# A nanobody interface with an Aspergillaceae CENP-V/GFA domain-containing protein

Target sequence: MEHFTEVPYEGSCHCKAVRFSAKLPSPLSQLTVVSCNCSYCHIAGSLLAFVDDIEIHQGINSLKEYRFGSHTIRIFFCGTCGANVYNKSVNPKFRDGQCAINMRLVHDIDLGAVEISKGDGKNLDLPPLEGSPL

Starting nanobody (VHH): QVQLQESGGGLVQAGGSLRLSCAASGTTISIYSMGWYRQAPGKQREWVAGILSSGIAIYADFVKGRFTISRDNAKNTVFLQMNSLKPEDTAVYYCNRLGGLRRGLEWPWGKGTQVTVSS

The site combined target strands carrying P8, E10 and H57 with loops around F4 and D108 to D110. At the start, the nanobody's framework residues Y37, R45 and W109 gathered around target F4, while its W47, I58 and L98 lay against target P8. CDR2 covered target E10 and H57, and CDR3 reached the acidic D108 loop.

All structures and binding outcomes here were computed, and none was measured. Residues are numbered sequentially along each chain, without an antibody scheme. Every substitution was made in the nanobody, on the best design so far, called the template.

## CDR2 and the target strands

Y32→R + L52→F + S54→Y came out behind in the prediction. In the template, L52 rested on target E10 and H57, while Y32 only grazed target D108 and S54 brushed target E10 and R19. The design could not be placed reliably on the target, so the effect of each larger side chain was unclear.

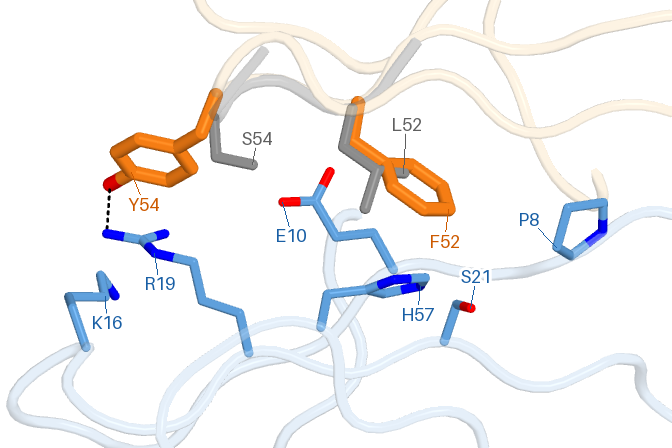
L52→F and S54→Y near target E10, R19 and H57, with old side chains in gray, new ones in orange and target residues in blue. Each close-up shows one of several predicted models, with close polar atoms joined by dashes; a bond that most other predictions lack is treated as absent in the text.

L52→F + I58→E + R102→P was also a poorer predicted binder. I58 had covered target P8, and R102 had lain along target I109 and D110. No dependable pose emerged, though a charge beside the nonpolar P8 ring or a proline constraining CDR3 could have contributed.

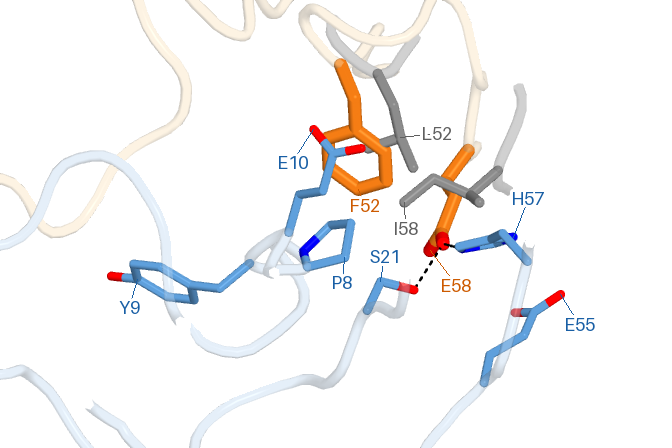
I58→E and L52→F beside target P8, E10, E55 and H57.

L52→Q + I56→H was predicted to bind far more weakly. Both original side chains had given target H57 a hydrocarbon surface to rest on. Making them polar may have spoiled that patch, but the new contacts could not be established.

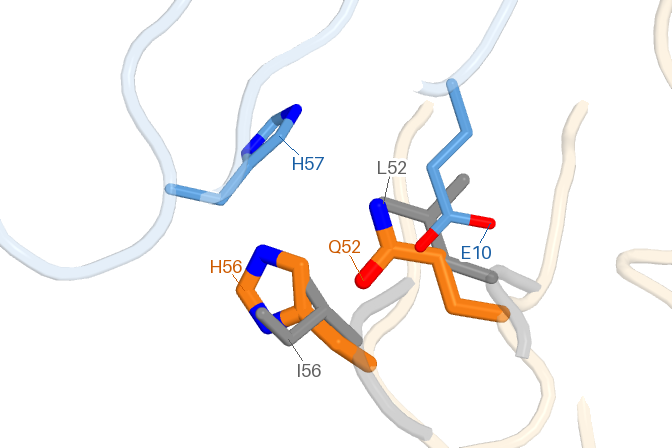
L52→Q and I56→H, overlaid on the template's pose, with target E10 and H57.

## CDR3 and the acidic loop

G99→A + G100→R + R102→S fell far behind in the prediction. G100 had shared a backbone hydrogen bond with target D108, G99 had skimmed target P8, Y9 and D108, and R102 had met target I109 and D110. The design's placement was uncertain. Glycine allows close approaches and unusual backbone angles, which this loop may have needed.

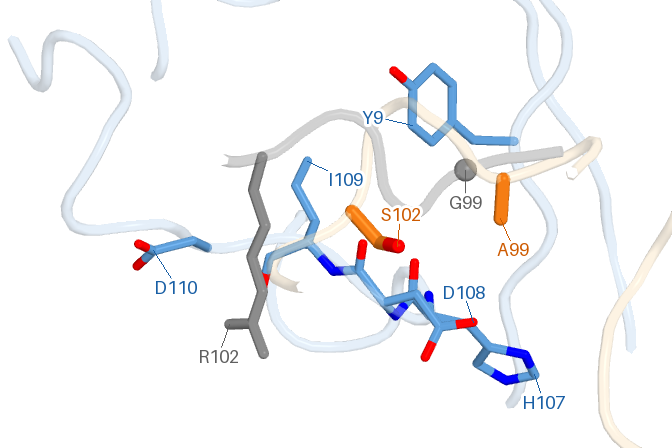
R102→S and G99→A, overlaid on the template's pose, near target Y9 and H107 to D110.

G99→V alone gave a much poorer predicted binder, again without a trustworthy pose. Although G99 had touched the target only lightly, a branched side chain there probably crowded the nearby strand or distorted CDR3.

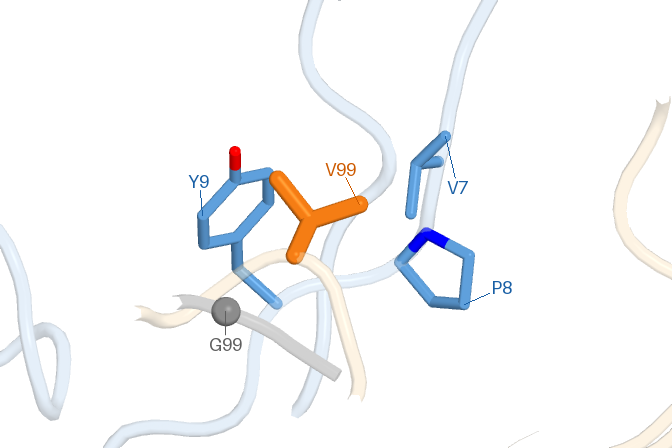
G99→V, overlaid on the template's pose, beside target V7, P8 and Y9.

## The surface around target P8 and E10

With I58→Y, predicted binding was far weaker. The compact isoleucine had fitted against target P8, and a long aromatic side chain may not have suited that space. There was no reliable pose to confirm this.

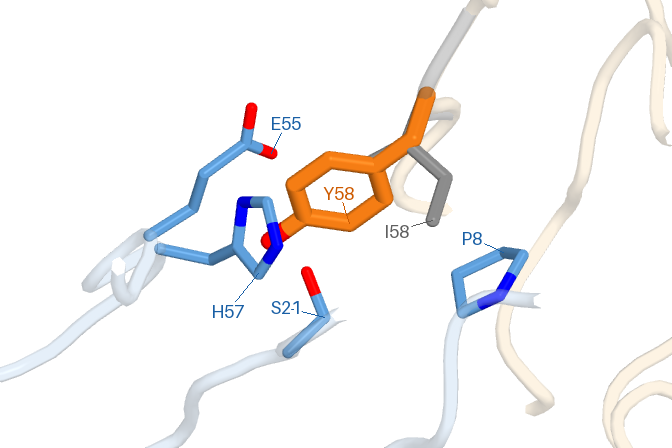
I58→Y, overlaid on the template's pose, near target P8, S21, E55 and H57.

L52→R came out far behind in the prediction. Arginine might seem a natural partner for target E10, yet no convincing arrangement appeared. Leucine's nonpolar fit against target E10 and H57 apparently mattered more than an opposite charge.

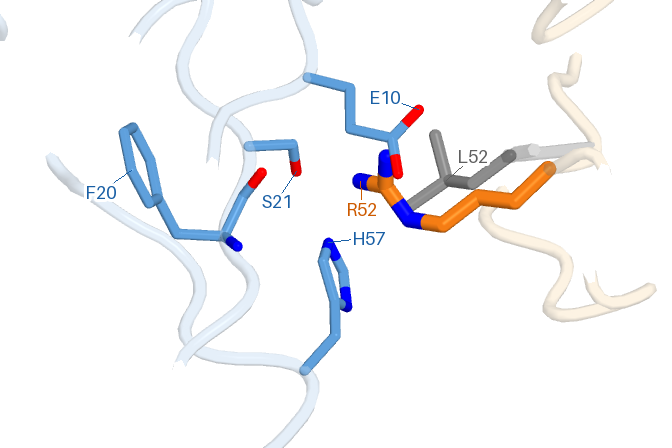
L52→R, overlaid on the template's pose, with target E10, S21 and H57.

I31→T + A57→P + I58→V was predicted to bind more weakly, so the starting sequence remained the template. Of the three original residues, only I58 had held a steady contact, with target P8. The pose was unresolved, leaving both reduced packing and a proline-strained backbone as possible causes.

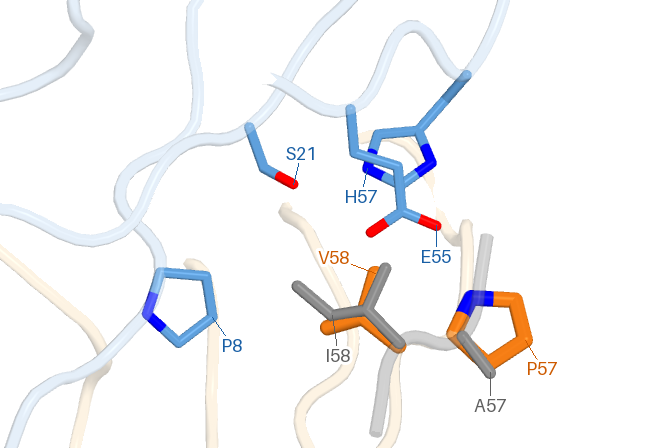
I58→V and A57→P near target P8, E55 and H57.

S33→A + A57→L came out ahead in the prediction and became the template. Position 33 exchanged a hydrogen bond to target E10 for simple packing against it, and L57, like the alanine before it, made no lasting target contact. Framework Q44 gained contacts with target F4 and T5. A small shift in seating may have helped, but neither substitution could be credited separately.

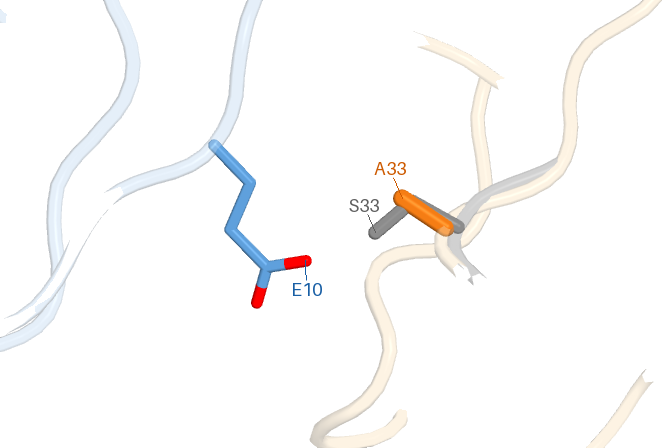
S33→A beside target E10.

## Around target D108 and D110

Y32→R + R97→Y + R102→M was a better predicted binder, and all three substitutions were carried forward. R32 formed a salt bridge with target D108, which Y32 had scarcely reached. Position 97 gave up its own bridge to that aspartate and, as tyrosine, hydrogen-bonded to the backbone of target M1. M102 lay on target D110, whereas the template's R102 had touched target L28 and I109.

In the framework, Y37 gained contact with target F4 and W109 with target M1, while Q44 left target H3, F4 and T5. Target D108 thus kept a positive partner, perhaps better positioned from CDR1.

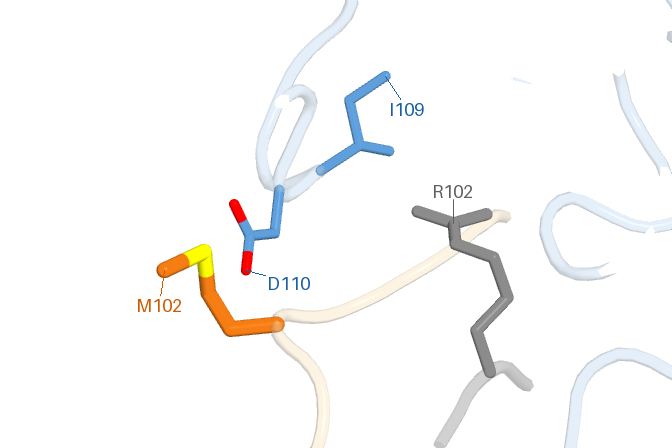
R102→M near target I109 and D110, with the earlier nanobody overlaid on the new pose.

The reversal M102→R came out about level in the prediction, and the template kept methionine. Arginine only brushed target D108 and D110, where methionine had rested on D110. This suggested that the preceding gain owed more to position 32, position 97 or both.

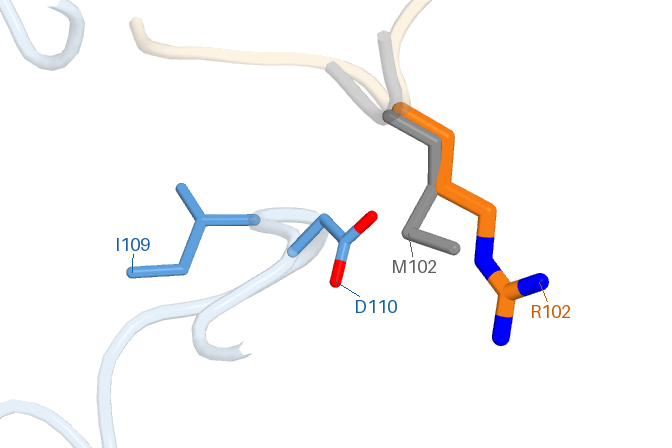
M102→R beside target I109 and D110.

## CDR2 and CDR3 along the P8 strand and beyond

L52→R + L98→F was predicted to bind much more weakly. L52 had contacted target E10 and L98 target P8, and their replacements yielded no credible pose. Since L52→R alone had been very costly earlier, the design said little about phenylalanine at 98.

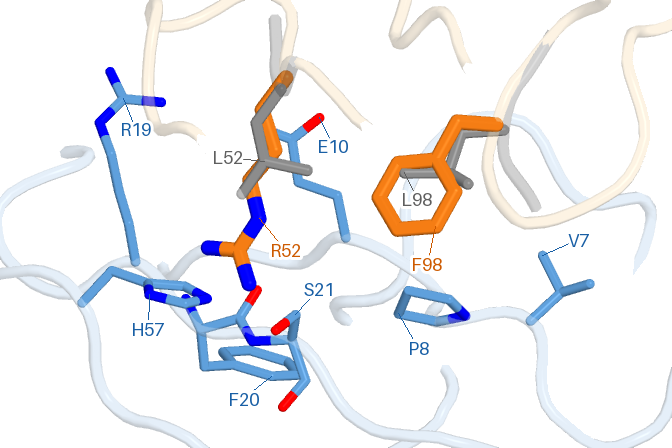
L52→R and L98→F, overlaid on the template's pose, near target V7, P8, E10 and H57.

R103→K was predicted to bind more tightly and became the template. R103 had made glancing contact with target D110, while K103 had no steady partner. Elsewhere, G99 gained a backbone-to-backbone hydrogen bond with target P8, and W109 lost contact with target M1. The lysine's own contacts did not explain the gain, which may have come from CDR3 settling against the strand.

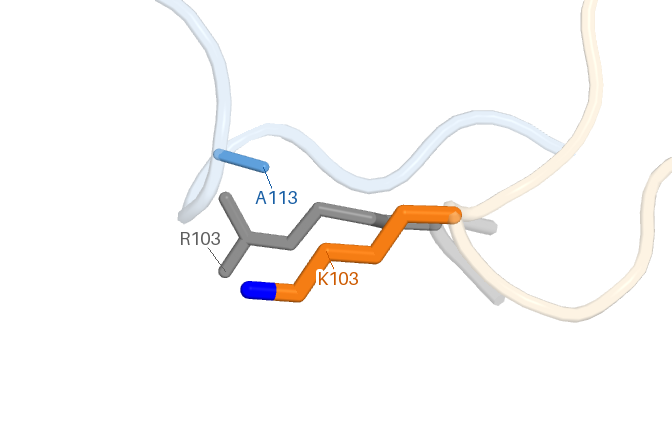
R103→K with target A113.

L52→F + I58→V + M102→R came out behind in the prediction. F52 kept target E10 but traded H57 for P8 and S21, V58 still touched target P8, and R102 only skimmed target D108 and D110. S54 gained a hydrogen bond to target E10 and L98 reached target V7, but these additions apparently did not offset the losses, which included G99's backbone bond.

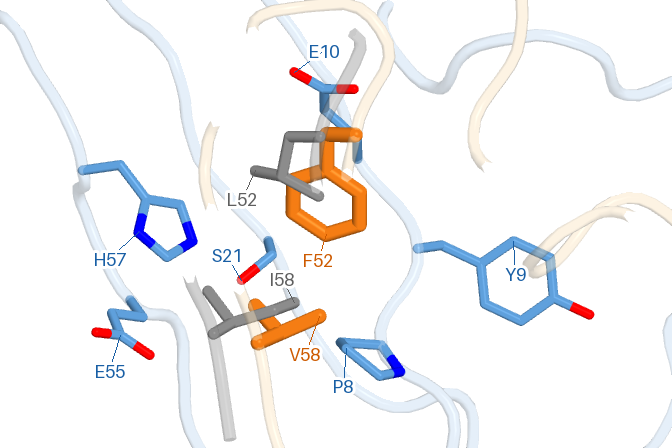
L52→F and I58→V among target P8, E10, S21 and H57.

I58→V alone made a far poorer predicted binder. Valine still touched target P8, but both L98's packing and G99's hydrogen bond there disappeared. Instead, W47 met target E6, and N96 and Y97 met target M1. Removing one carbon seemed to have shifted the wider interface. The penalty was larger than in the preceding combination, suggesting that these substitutions did not simply add up.

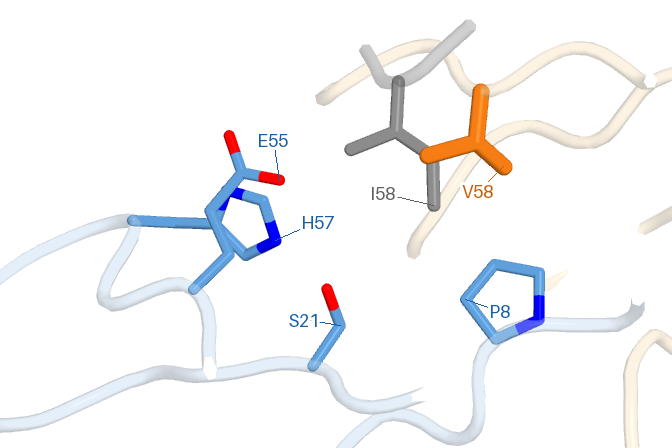
I58→V near target P8, S21, E55 and H57.

L52→F on its own was predicted to bind more weakly. The ring again left target H57 and lay on P8, E10 and S21. L98 gained target V7, while G99 lost its bond to target P8. The extra bulk plausibly disturbed the fit along the strand, despite making new contacts.

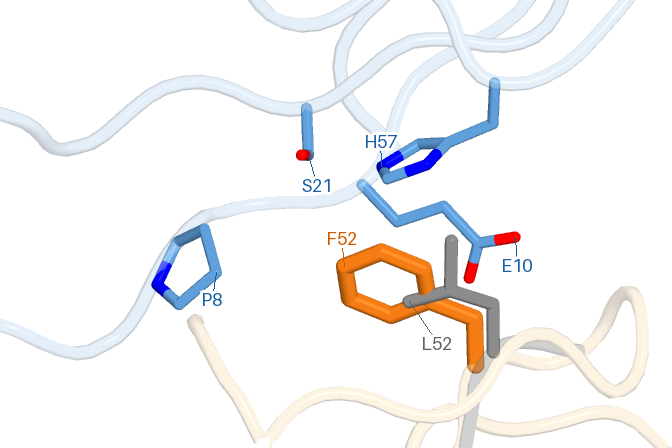
L52→F beside target P8, E10, S21 and H57.

## The whole interface

The best design carried Y32→R + S33→A + A57→L + R97→Y + R102→M + R103→K. It came out far ahead of the start in the prediction, with moderate confidence in its modelled interface.

Final sequence: QVQLQESGGGLVQAGGSLRLSCAASGTTISIRAMGWYRQAPGKQREWVAGILSSGILIYADFVKGRFTISRDNAKNTVFLQMNSLKPEDTAVYYCNYLGGLMKGLEWPWGKGTQVTVSS

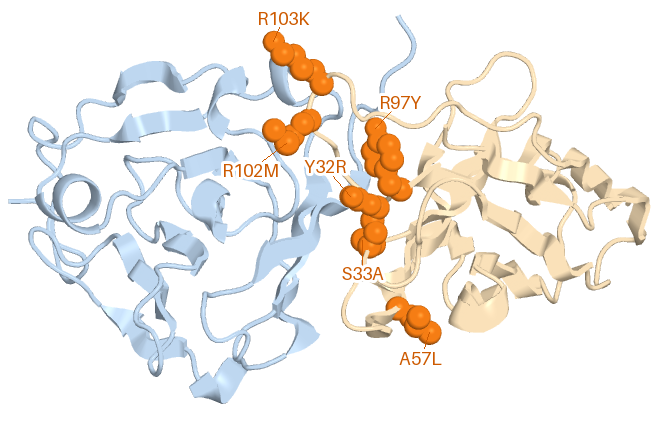
The final complex, with the target in pale blue, the nanobody in pale orange and side chains that differ from the start as orange spheres.

The predictions favored a binder that enclosed target F4 with Y37, R45 and W109, and covered target P8 with nonpolar W47, I58 and L98. They also favored aliphatic L52 and I56 against target H57, with S53 hydrogen-bonding to target E10, although S53 and these framework residues were never varied. At the acidic loop, the preferred design offered target D108 a salt bridge from R32 and packing from L101. Methionine and arginine served about equally at 102, and lysine was preferred to arginine at 103.

The predictions disfavored arginine or phenylalanine at 52, tyrosine or valine at 58, and valine at 99. Along the target strands, they favored keeping leucine at 52, isoleucine at 58 and a glycine at 99 whose backbone could reach target P8.